Researcher: The target is a type II toxin-antitoxin system HicA family toxin from a Deltaproteobacteria bacterium.
Target sequence: MCVQRASGNQWKEAVRAFEKAGFRILRRKGSHCLLYKEGGALLIIPVHCAELKIGLLKKEIKKAGLTVEQFKKLL
Starting antibody Fv, heavy-chain then light-chain, each numbered sequentially from its own first residue: VH: EVQLVQSGAEVKKPGESLKISCKGSGYSLTSLYIGWVRQMPGKGLEWMGIIYLGNSKTRYSPSFQGQVTISADKSISTAYLQWSSLKASDTAMYYCARHFNYFTFMEFWGQGTLVTVSS VL: DIQMTQSPSSLSASVGDRVTITCRASQSIDMSLNWYQQKPGKAPKLLIYAGMFEYSGVPSRFSGSGSGTDFTLTISSLQPEDFATYYCQQNSSSPLTFGQGTKVEVK

Modeller: No laboratory has measured anything here: the structures are computed, and each effect is called from how a structure prediction model rates the interface.

Researcher: Start with heavy-chain Y102K, in CDR-H3. Y102 has no steady contact with the target. Would the mutation likely compromise the hold on the target?

Modeller: Unlikely; the predicted hold stays about the same, so the template is unchanged. K102 finds no steady target contact either. Swapping an aromatic side chain for a charged one probably matters little where neither meets the target.

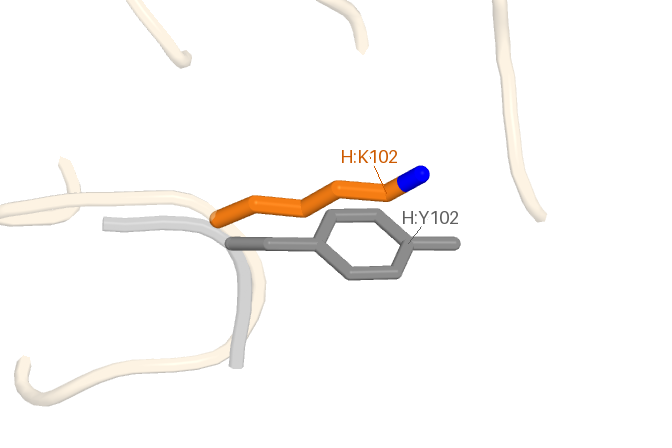
Heavy-chain Y102K, with the old side chain in gray and the new one in orange; target residues would be blue, but none is close enough to be drawn. These views use one predicted model apiece and draw its polar contacts as dashes; some don't hold up in repeat predictions, and the text doesn't count them.

Researcher: Next, heavy-chain L53P in CDR-H2. L53 also lacks a steady target contact. Could this mutation boost the affinity?

Modeller: No, predicted binding stays about level, and the template stands. P53 makes no steady contact. Elsewhere, light-chain A50 loses its packing on target I44, but that doesn't register as a clear change overall. Position 53 seems to sit too far from the target for its side chain to count.

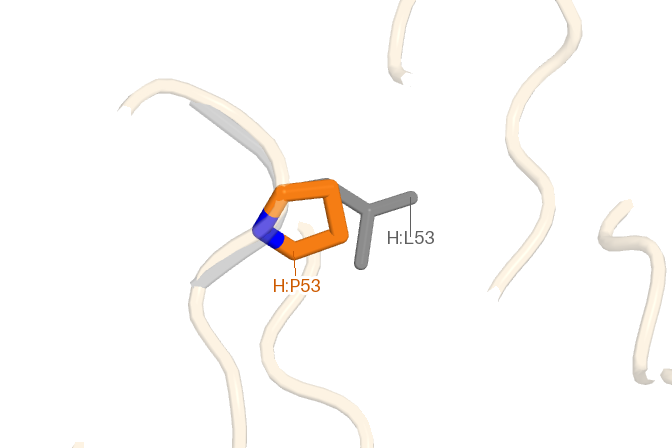
Heavy-chain L53P, with the old binder laid onto the new pose; no target residue is close enough to be drawn.

Researcher: Heavy-chain N101A, in CDR-H3. The N101 side chain hydrogen-bonds to the backbone of target G40. Does losing it render the binder less effective?

Modeller: No, the mutant is predicted to be more effective, and it becomes the template. A101 makes only light contact with target Y36 and G40, so the gain comes despite a lost hydrogen bond. One possible reason is that a small nonpolar side chain avoids the cost of burying a polar one there.

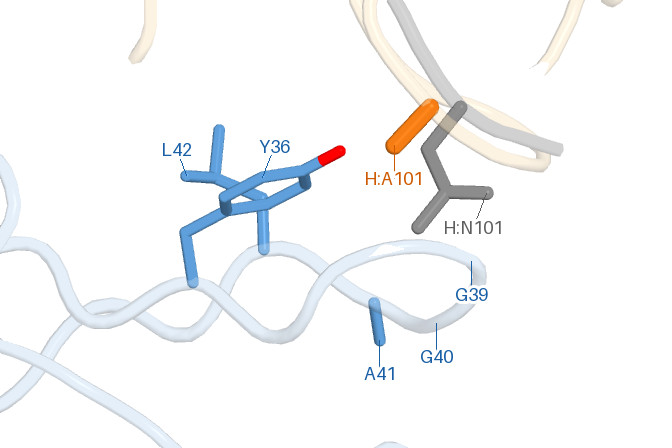
Heavy-chain N101A beside target residues Y36, G39, G40, A41 and L42.

Researcher: On that template, three mutations together: heavy-chain Y33T in CDR-H1, heavy-chain A101V, and light-chain F53A in CDR-L2. Y33 lightly touches target G39, A101 lightly touches Y36 and G40, and F53 packs against R27, K29, H32 and L34. I'm worried this might wreck binding. Should I be?

Modeller: Yes, binding is predicted to worsen by a large margin, and the template stays as it was. The model can't place this mutant reliably on the target, so there are no new contacts to interpret. F53A removes a broad aromatic surface, which may contribute, but the three mutations arrive together and the blame can't be divided.

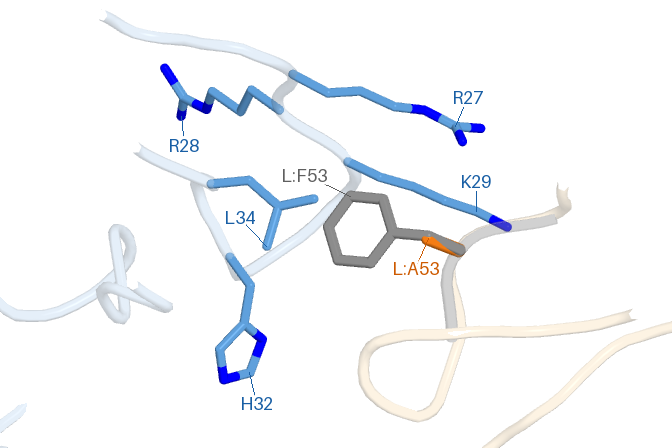
Light-chain F53A, one of the three mutations, laid onto the earlier design's pose beside target residues R27, R28, K29, H32 and L34.

Researcher: Now two light-chain mutations, M52S in CDR-L2 and S92D in CDR-L3. M52 packs on target K29 and H32, and its backbone hydrogen-bonds to K29. S92 has no steady contact. Would the double mutant be a stronger or a weaker candidate?

Modeller: Stronger, by the prediction, and it becomes the template. S52 gives up the packing but keeps the backbone hydrogen bond to K29. D92 forms a salt bridge with target K59, and heavy-chain A101 now packs on A41. The new pairing of opposite charges is a plausible source of the gain, though the pair can't show how much each mutation contributes.

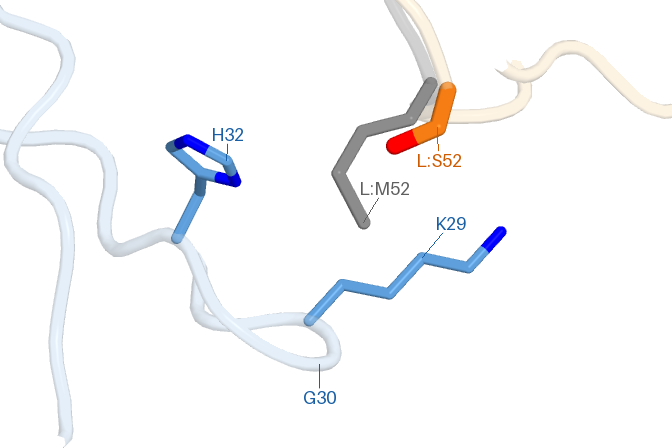
Light-chain M52S, one of the two mutations, beside target residues K29, G30 and H32.

Researcher: Heavy-chain S31F, in CDR-H1. S31 makes no steady target contact. Does the mutant bind more tightly than the template does?

Modeller: No, about as tightly, as far as the model can tell, so the template is kept. F31 does reach the target, packing against E38 and G39. The contacts alone don't explain why this brings no clear benefit; perhaps a greasy ring gains little next to a charged glutamate.

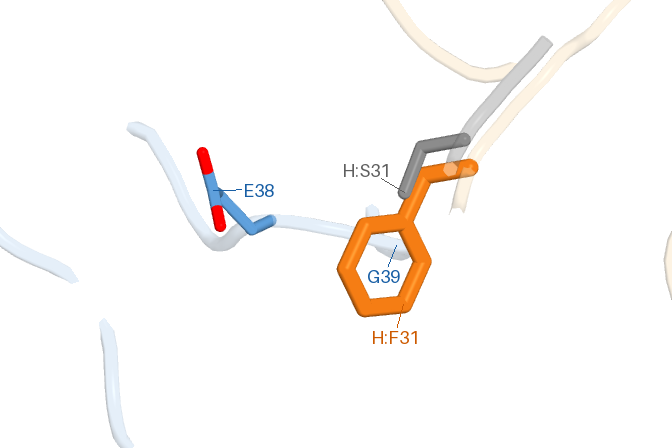
Heavy-chain S31F beside target residues E38 and G39.

Researcher: Light-chain S28W, in CDR-L1. S28 only grazes target K59. Would a tryptophan there likely compromise the hold?

Modeller: Unlikely; the predicted hold is about the same, and the template doesn't change. W28 also only grazes K59. Its extra size finds no extra contact, which probably accounts for the flat result.

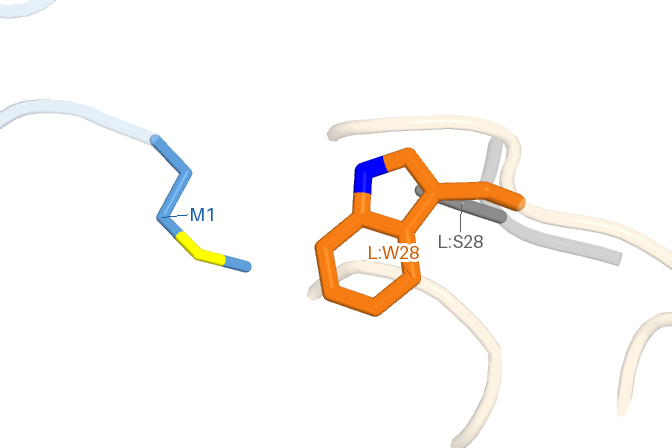
Light-chain S28W, with target residue M1 drawn nearby.

Researcher: Heavy-chain Y33L together with light-chain D92E. In the current template, the Y33 side chain hydrogen-bonds to the backbone of target G39, and D92 holds its salt bridge with K59. Could this pair boost affinity?

Modeller: No, it likely reduces binding, so the template remains. E92 keeps the salt bridge with K59, but L33 has no steady target contact. The predicted pose also shifts, and heavy-chain F105 loses its packing on L42. Leucine can't replace the tyrosine's hydrogen bond, which may be part of the problem, but the two mutations aren't tested apart.

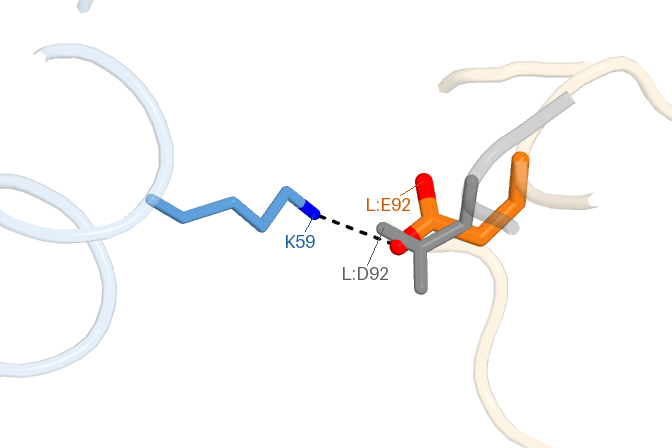
Light-chain D92E, one of the two mutations, beside target residue K59.

Researcher: Light-chain S32Y, in CDR-L1. S32 has slight contact with target I44 and K63. Does the mutation render the binder less effective?

Modeller: No, it is predicted to be more effective, and this mutant is the new template. The Y32 side chain hydrogen-bonds to E60 and to the backbone of I44, while packing on I44, E60 and K63. Light-chain D92 now reaches K63 as well, with a salt bridge and a backbone hydrogen bond. One blemish is that light-chain D30 sits near E60, a like charge. Tyrosine probably suits the spot because it offers both an aromatic surface and a polar group.

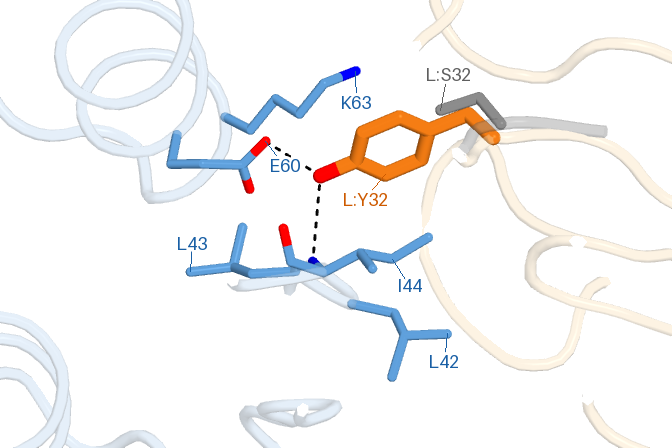
Light-chain S32Y beside target residues L42, L43, I44, E60 and K63.

Researcher: Light-chain Y49I, in the framework, with light-chain D92V. Y49 hydrogen-bonds to target R27 and packs on L34. D92 packs on K59, forms salt bridges with K59 and K63, and makes a backbone hydrogen bond to K63. I'm worried this pair might wreck binding. Should I be?

Modeller: Yes, a large loss is predicted, and the template stays. I49 only brushes L34. V92 still packs on K59 and keeps the backbone hydrogen bond to K63, but has no charge to offer either lysine. On the heavy-chain, A101 loses its packing on A41, T104 its packing on L42, and Y102 its backbone-to-backbone hydrogen bond with G40. Lost polar and charged partners are a likely cause, but the two mutations can't be separated.

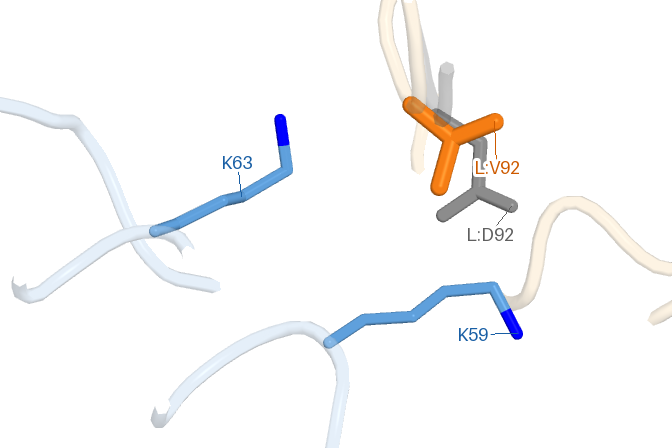
Light-chain D92V, one of the two mutations, beside target residues K59 and K63.

Researcher: Three on the heavy-chain: S28N and Y33F in CDR-H1, and T104S in CDR-H3. S28 has no steady contact. Y33 packs on target G39 and its side chain hydrogen-bonds to that residue's backbone. T104 packs on L42. Would this be a stronger or a weaker candidate?

Modeller: Stronger, the model suggests, and it becomes the template. N28 still has no steady contact, F33 keeps the packing on G39 without the hydrogen bond, and S104 only lightly touches L42. Around them, heavy-chain S31 now hydrogen-bonds to and packs on E38, and heavy-chain F100 packs on L42; light-chain D92 no longer packs on K59. Keeping the aromatic ring at 33 may matter more than keeping its hydroxyl, but the trio doesn't reveal which mutation helps.

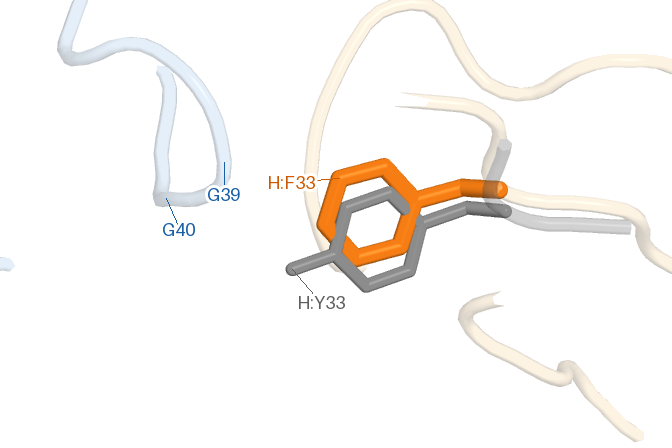
Heavy-chain Y33F, one of the three mutations, beside target residues G39 and G40.

Researcher: Heavy-chain F100E, in CDR-H3. F100 packs on target L26, Y36 and L42. Does the mutant bind more tightly than the template does?

Modeller: No, far less tightly, by the prediction, and the template is retained. The model finds no reliable placement for this mutant, so its contacts can't be read. This is a single mutation, so the loss belongs to it: a negative charge is probably a poor substitute for an aromatic ring among those largely nonpolar neighbors.

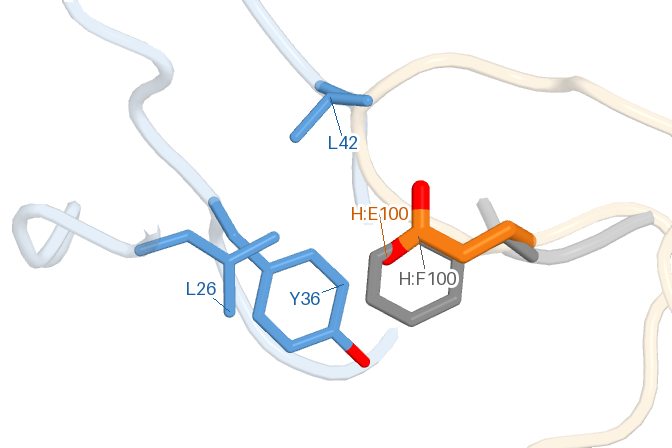
Heavy-chain F100E, laid onto the earlier design's pose beside target residues L26, Y36 and L42.

Researcher: Light-chain M31E, in CDR-L1. M31 packs on target H32 and I44. Would the mutation likely compromise the hold?

Modeller: Yes, and the predicted loss is large; the template doesn't move. The contacts don't explain it. E31 still packs on H32 and I44 and adds a hydrogen bond to H32, while heavy-chain Y52 gains packing on G39 and light-chain A50 on L34. A hidden cost of placing a charge against nonpolar I44 is a reasonable guess, no more.

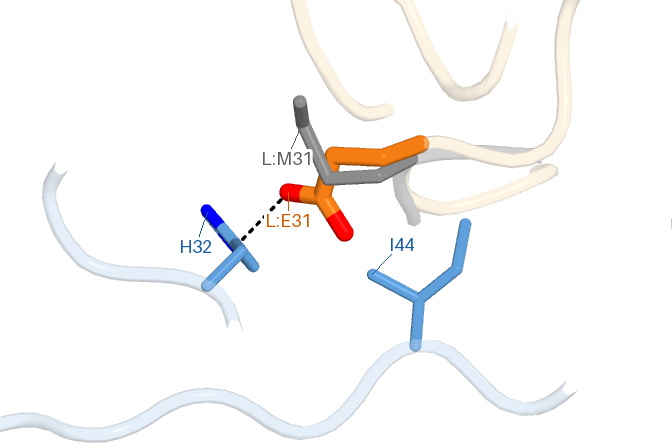
Light-chain M31E beside target residues H32 and I44.

Researcher: Heavy-chain K57D, in CDR-H2. K57 has no steady target contact. Could reversing its charge boost affinity?

Modeller: No, predicted binding stays roughly level, and the template is kept. D57 has no steady contact either. Light-chain D92 regains packing on K59, while heavy-chain F100 loses packing on L42 and light-chain Y32 on E60. The charge at 57 probably lies too far from the target to matter much.

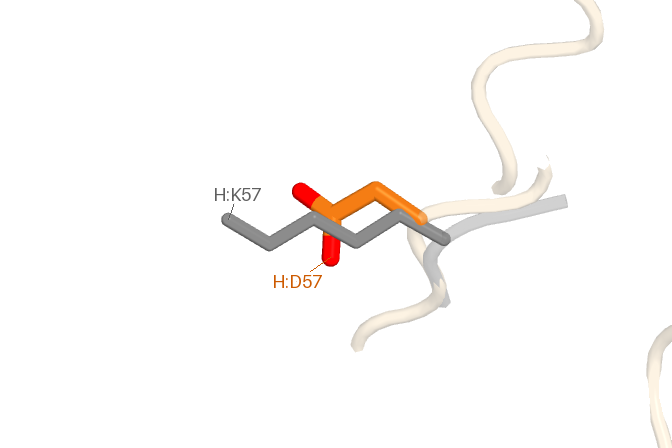
Heavy-chain K57D; no target residue is close enough to be drawn.

Researcher: Heavy-chain Y52F in CDR-H2, with light-chain D30Y and Y32K in CDR-L1. Y52 lightly touches target G39. D30 packs on L56 and forms a salt bridge with K59, though it sits near E60. Y32 has the I44, E60 and K63 contacts described earlier. Does this render the binder less effective?

Modeller: Yes, less effective, by the prediction, so the template stands. There are gains: F52 packs on G39; Y30 packs on M1, H32, I44 and L56 and hydrogen-bonds to H32; K32 forms a salt bridge with E60. Heavy-chain A101 also packs on L42, and light-chain N91 makes a backbone hydrogen bond to K63. But light-chain D92 loses both its links to K63, and A50 its packing on I44. K32 now sits close to K63, and that repulsion may contribute, though three mutations share the result.

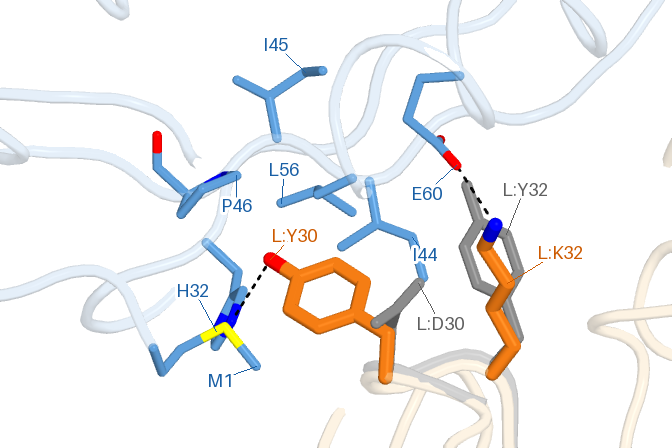
Light-chain D30Y and Y32K, two of the three mutations, beside target residues M1, H32, I44, I45, P46, L56 and E60.

Researcher: Which design ends up best, and how does it differ from the start?

Modeller: The mutant carrying S28N, Y33F and T104S is the overall best, and is predicted to be far better than the starting design. Altogether it has heavy-chain S28N, Y33F, N101A and T104S, and light-chain S32Y, M52S and S92D.
Best design, heavy-chain then light-chain: VH: EVQLVQSGAEVKKPGESLKISCKGSGYNLTSLFIGWVRQMPGKGLEWMGIIYLGNSKTRYSPSFQGQVTISADKSISTAYLQWSSLKASDTAMYYCARHFAYFSFMEFWGQGTLVTVSS VL: DIQMTQSPSSLSASVGDRVTITCRASQSIDMYLNWYQQKPGKAPKLLIYAGSFEYSGVPSRFSGSGSGTDFTLTISSLQPEDFATYYCQQNDSSPLTFGQGTKVEVK

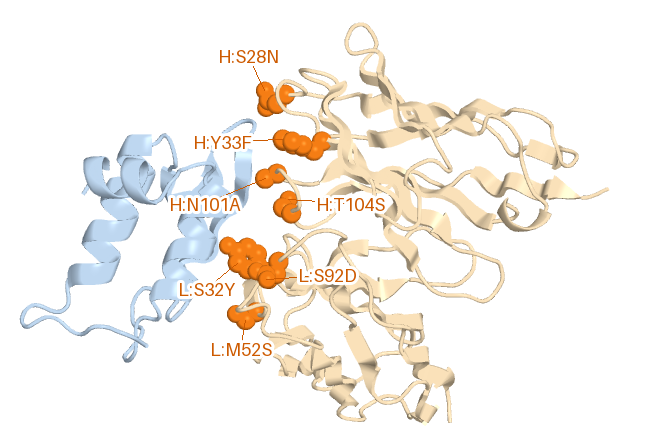
The whole final complex, with the target in pale blue, the binder in pale orange, and side chains that differ from the start as orange spheres.

Researcher: So what does this target want from a binder?

Modeller: The predictions favor nonpolar side chains over the target's strand surface and negative charge beside its helix lysines. The clearest lessons come from single mutations. Heavy-chain 100 wants an aromatic ring against L26, Y36 and L42, and glutamate there should be avoided. Light-chain 31 favors methionine over glutamate beside H32 and I44. Heavy-chain 101 prefers alanine to asparagine; valine is tried only in a failed trio, so it remains unresolved. Light-chain 32 favors tyrosine over serine, for contact with I44, E60 and K63.

Researcher: And where mutations come together?

Modeller: There the advice is more tentative. At light-chain 92, aspartate suits K59 and K63; valine and glutamate appear only in weaker combinations. An aromatic ring at heavy-chain 33 looks sensible against G39, since phenylalanine appears in an improved trio and threonine and leucine in poorer sets. Keeping light-chain F53 and Y49 also seems prudent, as both go missing only in mutants with large predicted losses. Heavy-chain 53 and 57 and light-chain 28 seem tolerant of the changes tried, so they offer little leverage. Extra contacts alone are a poor guide: F31 on the heavy-chain adds some without a clear gain, and E31 on the light-chain adds some at a large predicted cost.